# An antibody Fv against a matrin-type domain from Aegilops tauschii

The starting design was an antibody Fv that sat across helices and a neighboring loop and strand of a matrin-type domain-containing protein from Aegilops tauschii subsp. strangulata. All structures and binding effects described here came from computational prediction, not from experiments.

Target sequence: SCQEFKCEICGNHSYWGRRAYERHFKEWRHQHGMRCLGIPNTKNFNEITSIKEATALWERIQAKQGQNKWRPDLEEEYEDKDGNIYNKKTYTDLQRQGLI

Starting design: VH: QVQLVESGGGVVQPGGSLRLSCAASGFTSDDDYSHWVRQVPGKGLEWVAIIDDDGGEKYYADSVQGRFTISRDNSKKTLFLRMNSLRAEDTAVYYCAKLEDIDVFLQYWGQGTLVTVSS VL: DIQMTQSPSTLSASVGDRVTITCRASQGILNFLAWYQQKPGKAPKLLIYKVSYLASGVPSRFSGSGSGTEFTLTITSLQPEDFATYYCQQVFGLFTFGQGTKVEIK

In silico complex, binder last:
């Protein structure tokens, strides 16, 4: 039988089966939820479906910003489709829509 | 003066198809998201679909996913909704709606066009 | 998916009354909440966005408050033009409207 996985970031949407669950982290519903949270949808956040956990991880990443090579303004292209922090279009759209 | 005008509604059989249009005029910018929202007569509102300013991103409600397609032609300032495999529960007044600025909230609405799916 | 529940479903009131409409989300939606007004035969009109910001042209007698899962629309002195149906909308888990609250003349 298919196991049910719920994702708070997707508005508590249910995904049935492991394959659907794993794919959803890159799908538009999950991207939208991450945009609302102001969190880049990178591989760091794969398998995270809790708003609390995603927020906590994001805060830790930002706290190490000066010590890490990752910098959101220069090295992470918000519009890049290849799994970096924010897609630039997505980040701009969230600001344009007033979500962040 | 900003205006949205829907057209293309009508009566159609279950399993049939219909294409709705929404003509926009008076907007000073085309850089906005556009939505379709529907309302069963005498009932509440249901969001249907959204399209971004250039048509690159499209999202749909689960109830219409795979059956409806949102699109736009910016040169004609027109938004479209192609509805396939129509069902009785798709009977509703369909509104197009747009946000004005960077907000996701729907400031401008058309008057609506009625779609009736008769069994 | 996020369910939006409004209460009451119908509210009878007189001109000058203070009315309060509540909208509850099935899970947290932060501040991604709007209120719309709809009169019979007309399209909805945006009243309030991001919980508490009045849309352009909306009278100051309208106000919104709340956070997380519980939100309130208040009209401090009901006017004849305020008899309408009011909808909340969340925009966090895509888009969901409440079922509506009809404000009727007593």
């Amino acid at each position: 039988s298919c196991q049910e996985f719920k994702c708070e970031i997707c508005g508590n949407h249910s995904y049935w089966g492991r394959r659907a669950y794993e794919r959803h982290f890159k799908e538009w519903r999950h991207q939208h939820g991450m945009r609302c949270l102001g969190i880049p949808n990178t591989k760091n956040f794969n398998e995270i479906t809790s708003i609390k956990e995603a927020t906590a991880l994001w805060e830790r990443i930002q706290a190490k910003q000066g010590q890490n090579k990752w910098r959101p303004d220069l090295e992470e292209e918000y519009e890049d489709k290849d799994g970096n922090i924010y897609n630039k279009k997505t980040y701009t759209d969230l600001q344009r829509q007033g979500l962040i | 003066q900003v205006q949205l005008v829907e057209s293309g509604g009508g009566v159609v059989q279950p399993g049939g198809s219909l294409r709705l249009s929404c003509a926009a005029s008076g907007f000073t910018s085309d850089d906005d998201y556009s939505h379709w929202v529907r309302q069963v007569p005498g009932k509440g509102l249901e969001w249907v679909a959204i399209i971004d300013d250039d048509g690159g991103e499209k999202y749909y409600a689960d109830s219409v996913q795979g059956r409806f397609t949102i699109s736009r032609d910016n040169s004609k300032k027109t938004l479209f909704l192609r509805m396939n495999s129509l069902r009785a529960e798709d009977t509703a007044v369909y509104y197009c709606a747009k946000l004005e600025d960077i907000d996701v909230f729907l400031q401008y609405w058309g008057q609506g066009t009625l779609v009736t799916v008769s069994s | 998916d996020i369910q939006m529940t409004q209460s009451p479903s119908t509210l009878s009131a007189s001109v000058g009354d203070r009315v309060t409409i509540t909208c509850r989300a099935s899970q947290g939606i932060l501040n991604f909440l709007a209120w719309y007004q709809q009169k019979p035969g007309k399209a909805p009109k945006l009243l309030i966005y991001k919980v508490s910001y009045l849309a352009s042209g909306v009278p100051s007698r309208f106000s919104g408050s709340g956070s997380g899962t519980e939100f309130t629309l208040t009209i401090t002195s009901l006017q004849p033009e305020d008899f309408a149906t009011y909808y909340c909308q969340q925009v966090f888990g895509l888009f969901t409207f409440g079922q509506g609250t009809k404000v009727e003349i007593k």

H: and L: mark the binder's heavy and light chains, target residues have no prefix, and numbering is sequential along each chain.

In CDR-L3, L:Phe92 lay against Cys36, Leu37 and Ile51, while L:Leu94 met Trp28 and Arg29. The light chain's N-terminus and L:Gln27 held the region from Glu8 to His13. On the heavy side, H:Tyr59 rested on Trp28, H:Asp53 formed a salt bridge with Arg96, and H:Ile102 lay along Gln95 and Arg96.

## CDR-L1 and the adjoining loops

The first mutant combined H:valine 104 to isoleucine with L:leucine 30 to lysine, and predicted binding was weaker. H:Val104 had made no lasting contact, and L:Leu30 had grazed Cys36 and Leu37. A charge may suit that nonpolar patch poorly, but the mutant could not be placed reliably. The starting design remained the incumbent, the best so far and the parent of the next mutant.

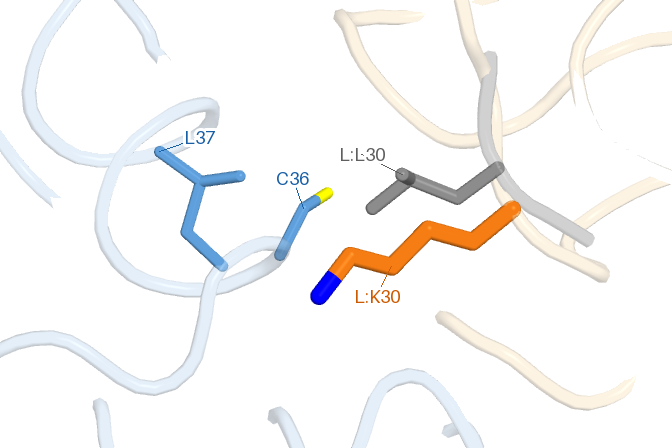
L:Leucine 30 to lysine is overlaid near Cys36 and Leu37, with the old side chain gray, the new one orange and target residues blue. Only one of the repeated predictions is pictured each time, with dashes for its possible hydrogen bonds; the discussion ignores those that don't recur across predictions.

With L:glutamine 27 to tyrosine and L:glycine 93 to arginine, the modelled interface deteriorated. L:Gln27 had hydrogen-bonded to the backbone of Glu8 and Asn12, and L:Gly93 had brushed Cys10 and Gly11. No dependable pose emerged, so lost bonds and crowding were only possible explanations.

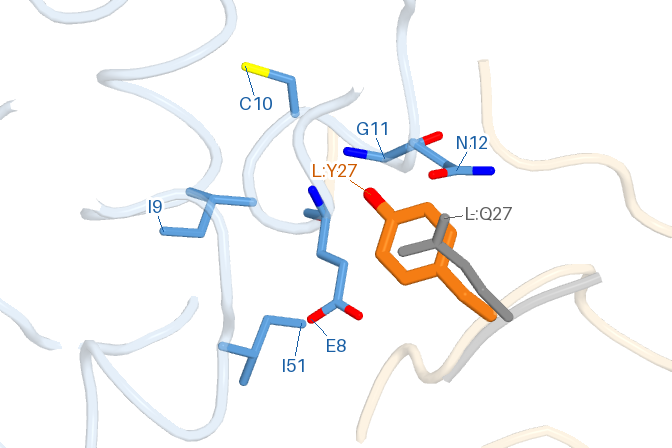
L:Glutamine 27 to tyrosine is overlaid beside Glu8, Gly11 and Asn12.

Pairing L:phenylalanine 32 to tryptophan with L:glycine 93 to alanine was disfavored by the calculation. L:Phe32 had rested on Cys36 and Leu99. Both replacements added bulk near the target, and either could have caused the mutant's uncertain placement.

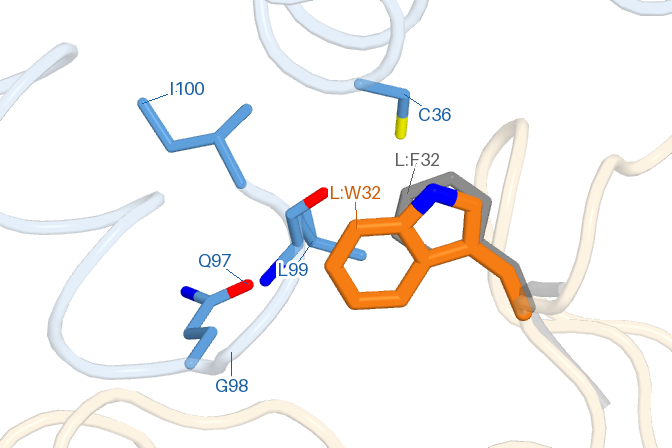
L:Phenylalanine 32 to tryptophan is overlaid near Cys36 and Leu99.

## CDR-H3 and the hydrophobic patch under CDR-L3

H:Aspartate 101 to glutamate plus H:aspartate 103 to tyrosine made the Fv less likely to bind, by the model. H:Asp101 had lacked a stable partner, and H:Asp103 had only skimmed Gly98. These sparse contacts did not explain why the mutant had no clear pose.

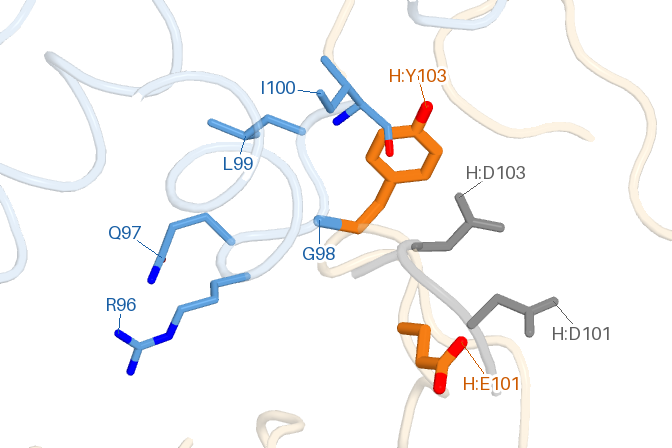
H:Aspartate 101 to glutamate and H:aspartate 103 to tyrosine appear with Arg96 through Ile100.

Changing H:tyrosine 33 to asparagine and L:phenylalanine 92 to isoleucine weakened predicted binding. H:Tyr33 had packed against Gln97 and hydrogen-bonded to it, while L:Phe92 had covered Cys36, Leu37 and Ile51. The new pose was uncertain, but losing either ring plausibly cost packing surface.

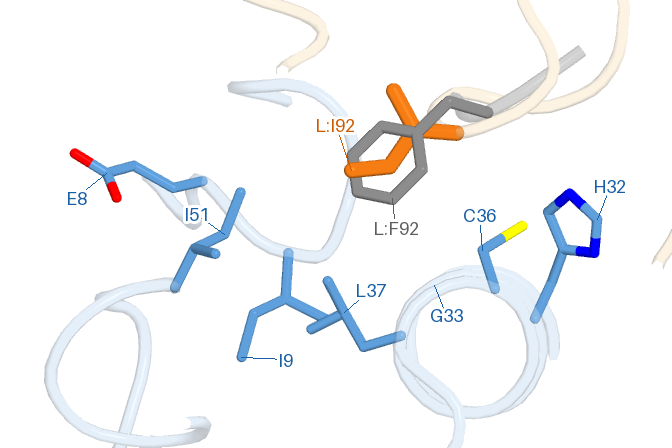
L:Phenylalanine 92 to isoleucine is shown with Cys36, Leu37 and Ile51.

The mutant carrying H:aspartate 31 to leucine and L:phenylalanine 92 to tyrosine was also disfavored by the calculation. It had no trustworthy pose. Since H:Asp31 had made no regular contact, suspicion fell on the added hydroxyl, which can be costly to bury among nonpolar residues.

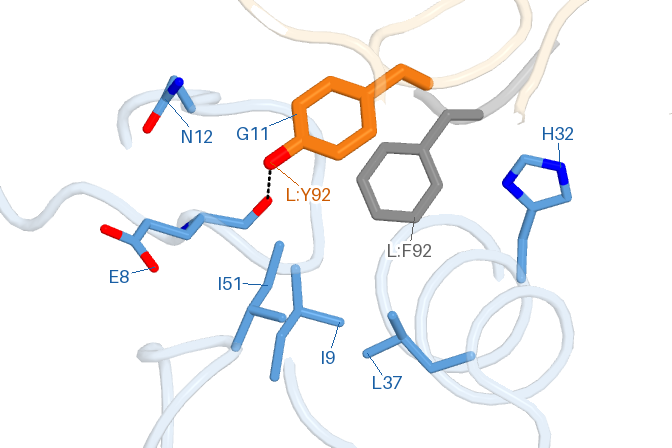
L:Phenylalanine 92 to tyrosine is shown with Ile9, Leu37 and Ile51.

After H:isoleucine 102 to tyrosine and L:phenylalanine 92 to aspartate, the modelled interface deteriorated. H:Ile102 had lain against Gln95 and Arg96, with a main-chain hydrogen bond to Gly98. The new contacts could not be established, though a carboxylate seemed a poor match for the hydrophobic patch.

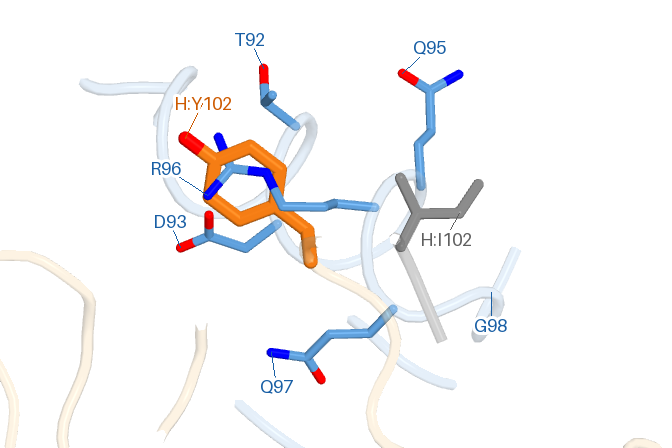
H:Isoleucine 102 to tyrosine is overlaid near Gln95, Arg96 and Gly98.

Combining H:leucine 99 to phenylalanine with H:isoleucine 102 to tyrosine gave stronger predicted binding and a new incumbent. The pose shifted, and H:Tyr102 met Lys89 in place of the isoleucine's partners. Neither residue at H:99 made a lasting target contact. H:Glu57 and H:Val104 gained packing on Trp28, as did L:Leu30 on Leu37, while the L:Asp1 salt bridge to Arg29 and the L:Phe92 backbone bond to His32 were lost. Because the previous mutant also carried H:Tyr102, L:Asp92 looked the likelier culprit there.

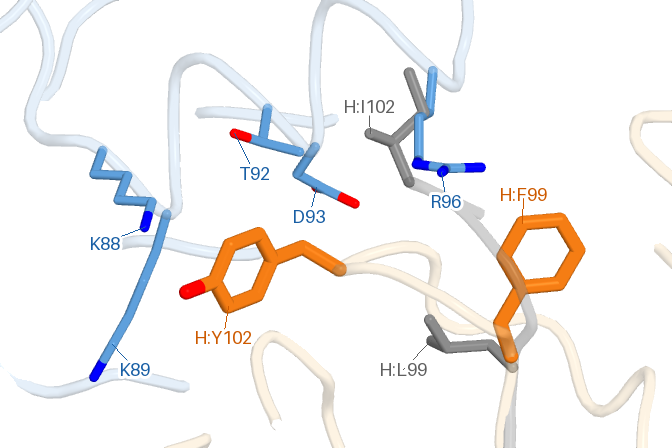
H:Leucine 99 to phenylalanine and H:isoleucine 102 to tyrosine appear with Lys89 and Arg96, the old binder overlaid on the new pose.

## The periphery and the Trp28 face

With H:aspartate 32 to asparagine and L:valine 51 to alanine, the modelled interface improved, and both were carried forward. Neither position engaged the target consistently, before or after. L:Gln27 recovered its bonds to the backbone of Glu8 and Asn12, suggesting an indirect effect on how the loops sat.

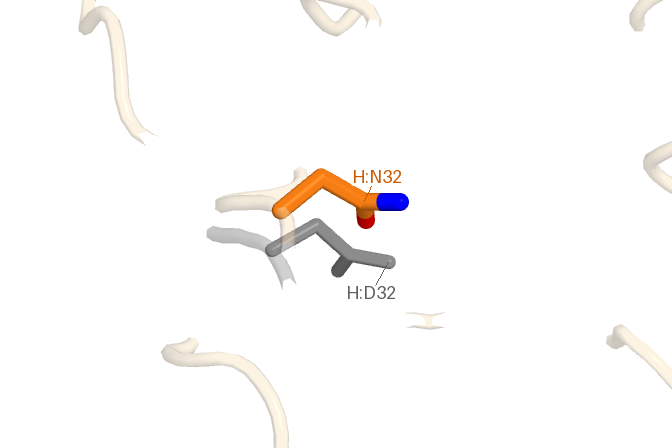
H:Aspartate 32 to asparagine is shown, with no target residue near enough to draw.

H:Tyrosine 59 to asparagine plus L:valine 91 to leucine made the Fv more likely to bind, by the model, and this mutant became the incumbent. H:Tyr59 had packed against Trp28 and bonded to its backbone, whereas H:Asn59 only grazed it. L:Leu91 kept the valine's backbone bond to His32, and L:Phe92 regained its own. Better seating of CDR-L3 may have outweighed the lost packing.

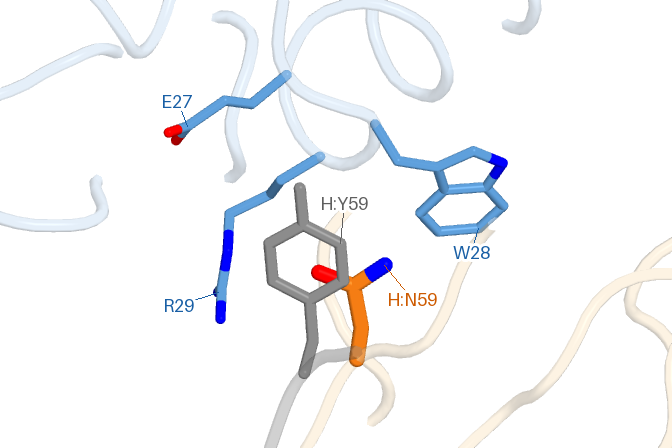
H:Tyrosine 59 to asparagine is shown beside Glu27, Trp28 and Arg29.

Replacements of H:tyrosine 33 to glutamine and H:asparagine 59 to glutamate left predicted binding weaker. In the incumbent, H:Tyr33 had packed against Trp28 and hydrogen-bonded to it, but glutamine merely brushed Trp28 and Arg35. H:Glu59 gained packing on Trp28, apparently too little to compensate. L:Gln27 also exchanged its bonds to the target backbone for a different bond to Asn12.

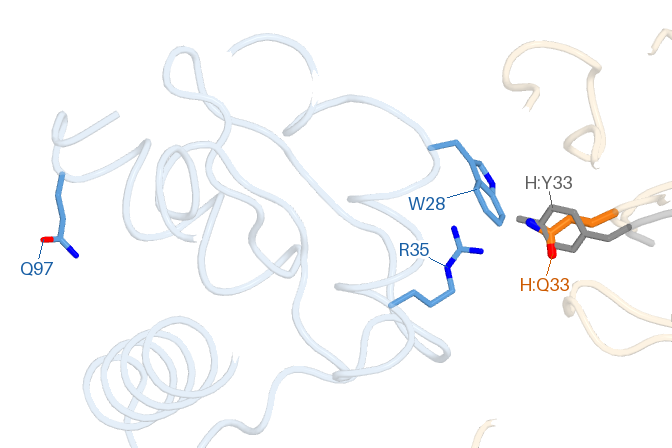
H:Tyrosine 33 to glutamine is shown with Trp28, Arg35 and Gln97.

## CDR-L3 and its surroundings

With H:asparagine 59 to aspartate and L:phenylalanine 92 to leucine, the modelled interface deteriorated sharply. L:Phe92 had reached Ile9, Cys36, Leu37 and Ile51, while leucine kept only Cys36 and lost the backbone bond to His32. H:Asp59 gained Trp28 packing and a salt bridge to Arg29, but L:Asp1 lost its bridge to that arginine, which had re-formed in the incumbent, and L:Leu94 left Trp28. The new charge pair thus seemed to displace an existing one.

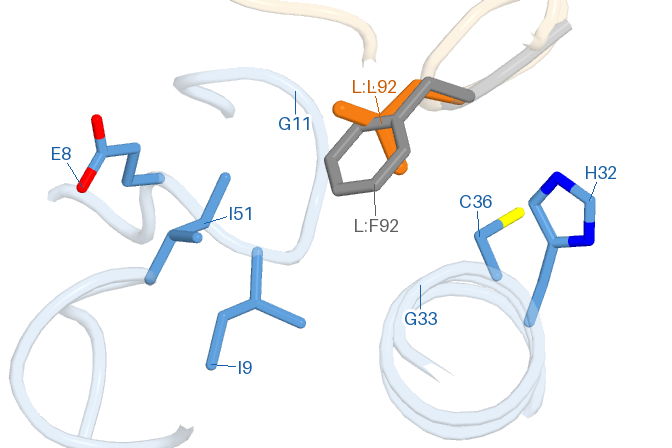
L:Phenylalanine 92 to leucine is shown with Ile9, His32, Cys36 and Ile51.

L:Glutamine 27 to lysine together with L:glycine 93 to threonine was strongly disfavored by the calculation. No reliable pose was found. Lysine lacks the amide that had bonded to the backbone of Glu8 and Asn12, and branched threonine may have crowded Cys10 and Gly11.

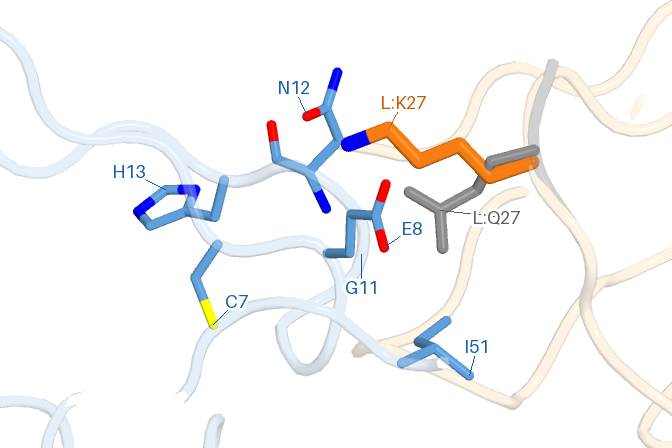
L:Glutamine 27 to lysine is overlaid near Glu8, Gly11 and Asn12.

Returning L:leucine 91 to valine while changing L:phenylalanine 92 to tryptophan made predicted binding much weaker. Tryptophan kept the phenylalanine's packing partners and added Gly11 and Gly33, but lost the backbone bond to His32, whereas L:Val91 retained its own. Hydrogen bonds from H:Tyr33 to Trp28 and from L:Asp1 to Asn12 and His13 also disappeared. The larger ring may have pushed the surrounding interface out of register.

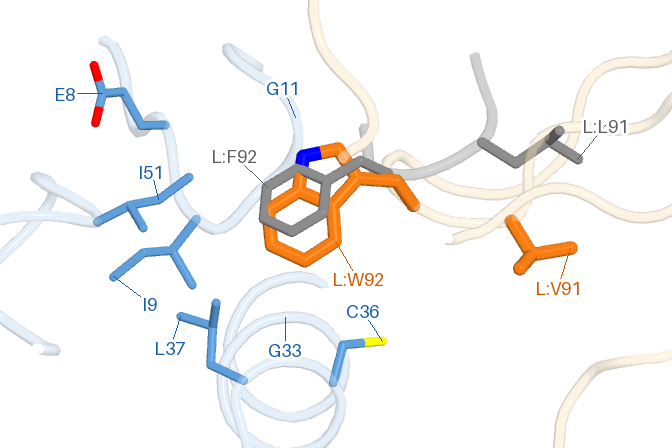
L:Leucine 91 to valine and L:phenylalanine 92 to tryptophan appear with Ile9, Gly11, Gly33 and Cys36.

A mutant with L:phenylalanine 32 to leucine and L:phenylalanine 92 to arginine was far less likely to bind, by the model. Both rings had lain against Cys36. Removing them while bringing a charge to the nonpolar patch could explain why its placement was unresolved.

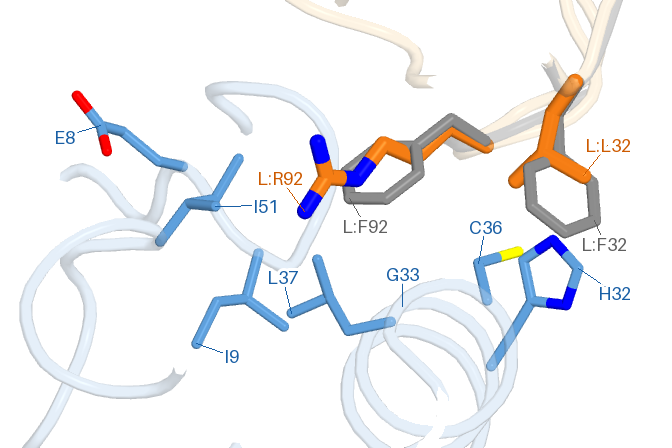
L:Phenylalanine 32 to leucine and L:phenylalanine 92 to arginine are overlaid near Cys36, Leu37 and Ile51.

H:Serine 29 to phenylalanine with L:phenylalanine 92 to aspartate gave much weaker predicted binding. H:Ser29 had no persistent target contact, so the aspartate again seemed the more probable cause of an ill-defined pose.

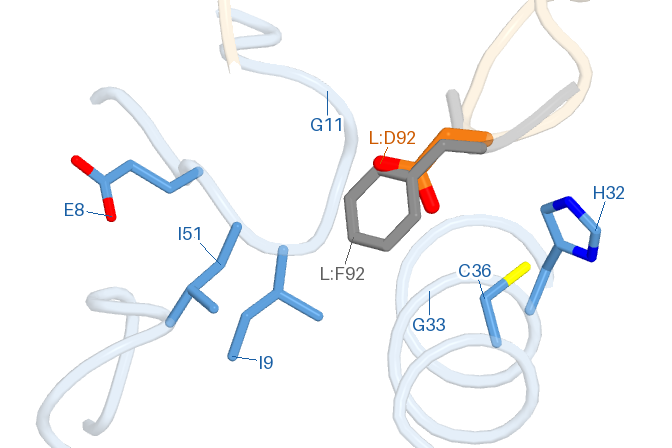
L:Phenylalanine 92 to aspartate is overlaid near Ile9, Cys36 and Ile51.

The combination of H:isoleucine 50 to valine and L:glycine 93 to tryptophan was heavily disfavored by the calculation. H:Ile50 had only skimmed Trp28. The mutant could not be positioned with confidence, perhaps because an indole did not fit where glycine had approached Cys10 and Gly11.

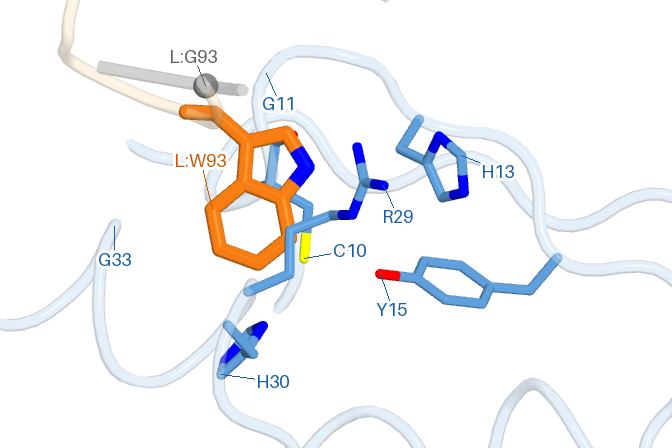
L:Glycine 93 to tryptophan is overlaid near Cys10, Gly11 and His13.

On reverting H:asparagine 59 to tyrosine and changing L:leucine 94 to methionine, the modelled interface deteriorated markedly. H:Tyr59 recovered its packing and hydrogen bond with Trp28, and L:Phe95 gained contact with His32. L:Met94, however, kept Arg29 but lost Trp28. Branched leucine may have fitted that surface better, although the contacts did not fully explain so large a drop.

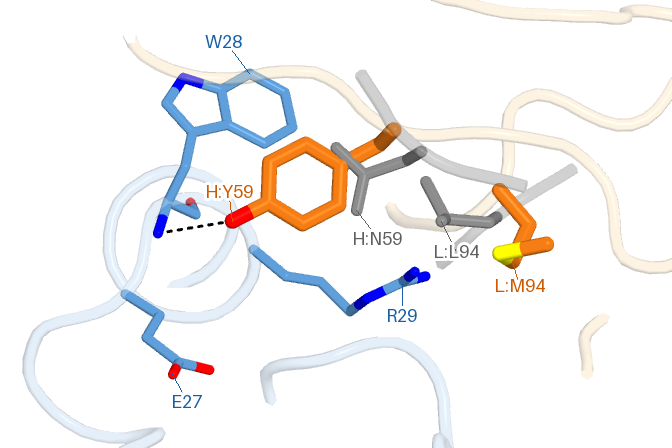
H:Asparagine 59 to tyrosine and L:leucine 94 to methionine appear with Glu27, Trp28 and Arg29.

## The whole interface

The best design carried H:Asn32, H:Asn59, H:Phe99, H:Tyr102, L:Ala51 and L:Leu91. Its predicted binding was much stronger than that of the starting design, with moderate confidence in the modelled interface.

Final design: VH: QVQLVESGGGVVQPGGSLRLSCAASGFTSDDNYSHWVRQVPGKGLEWVAIIDDDGGEKNYADSVQGRFTISRDNSKKTLFLRMNSLRAEDTAVYYCAKFEDYDVFLQYWGQGTLVTVSS VL: DIQMTQSPSTLSASVGDRVTITCRASQGILNFLAWYQQKPGKAPKLLIYKASYLASGVPSRFSGSGSGTEFTLTITSLQPEDFATYYCQQLFGLFTFGQGTKVEIK

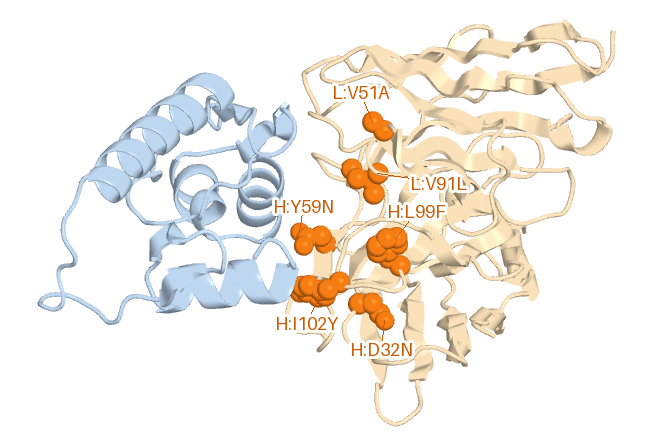
The whole final complex shows the target in pale blue, the binder in pale orange and side chains that differ from the start as orange spheres.

The predictions favored phenylalanine at L:92 over Ile9, Cys36, Leu37 and Ile51, flanked by nonpolar L:Leu30 and L:Phe32, with the CDR-L3 backbone bonded to His32. Around Trp28 they favored aromatic H:Tyr33 and branched L:Leu94, supported by H:Glu57 and H:Val104. Polar residues held the edges: the L:Gln27 amide at the backbone of Glu8 and Asn12, L:Asp1 at Asn12, His13 and Arg29, and H:Asp53 at Arg96.

The calculation disfavored every mutant that put an aliphatic, charged or larger aromatic residue at L:92, added a side chain at L:Gly93, or replaced L:Gln27. Replacements always came in pairs, so these single-position preferences remained inferences. Overall, the predictions favored preserving that light-chain core and adjusting the residues around it, while avoiding extra packing that came at the expense of existing hydrogen bonds.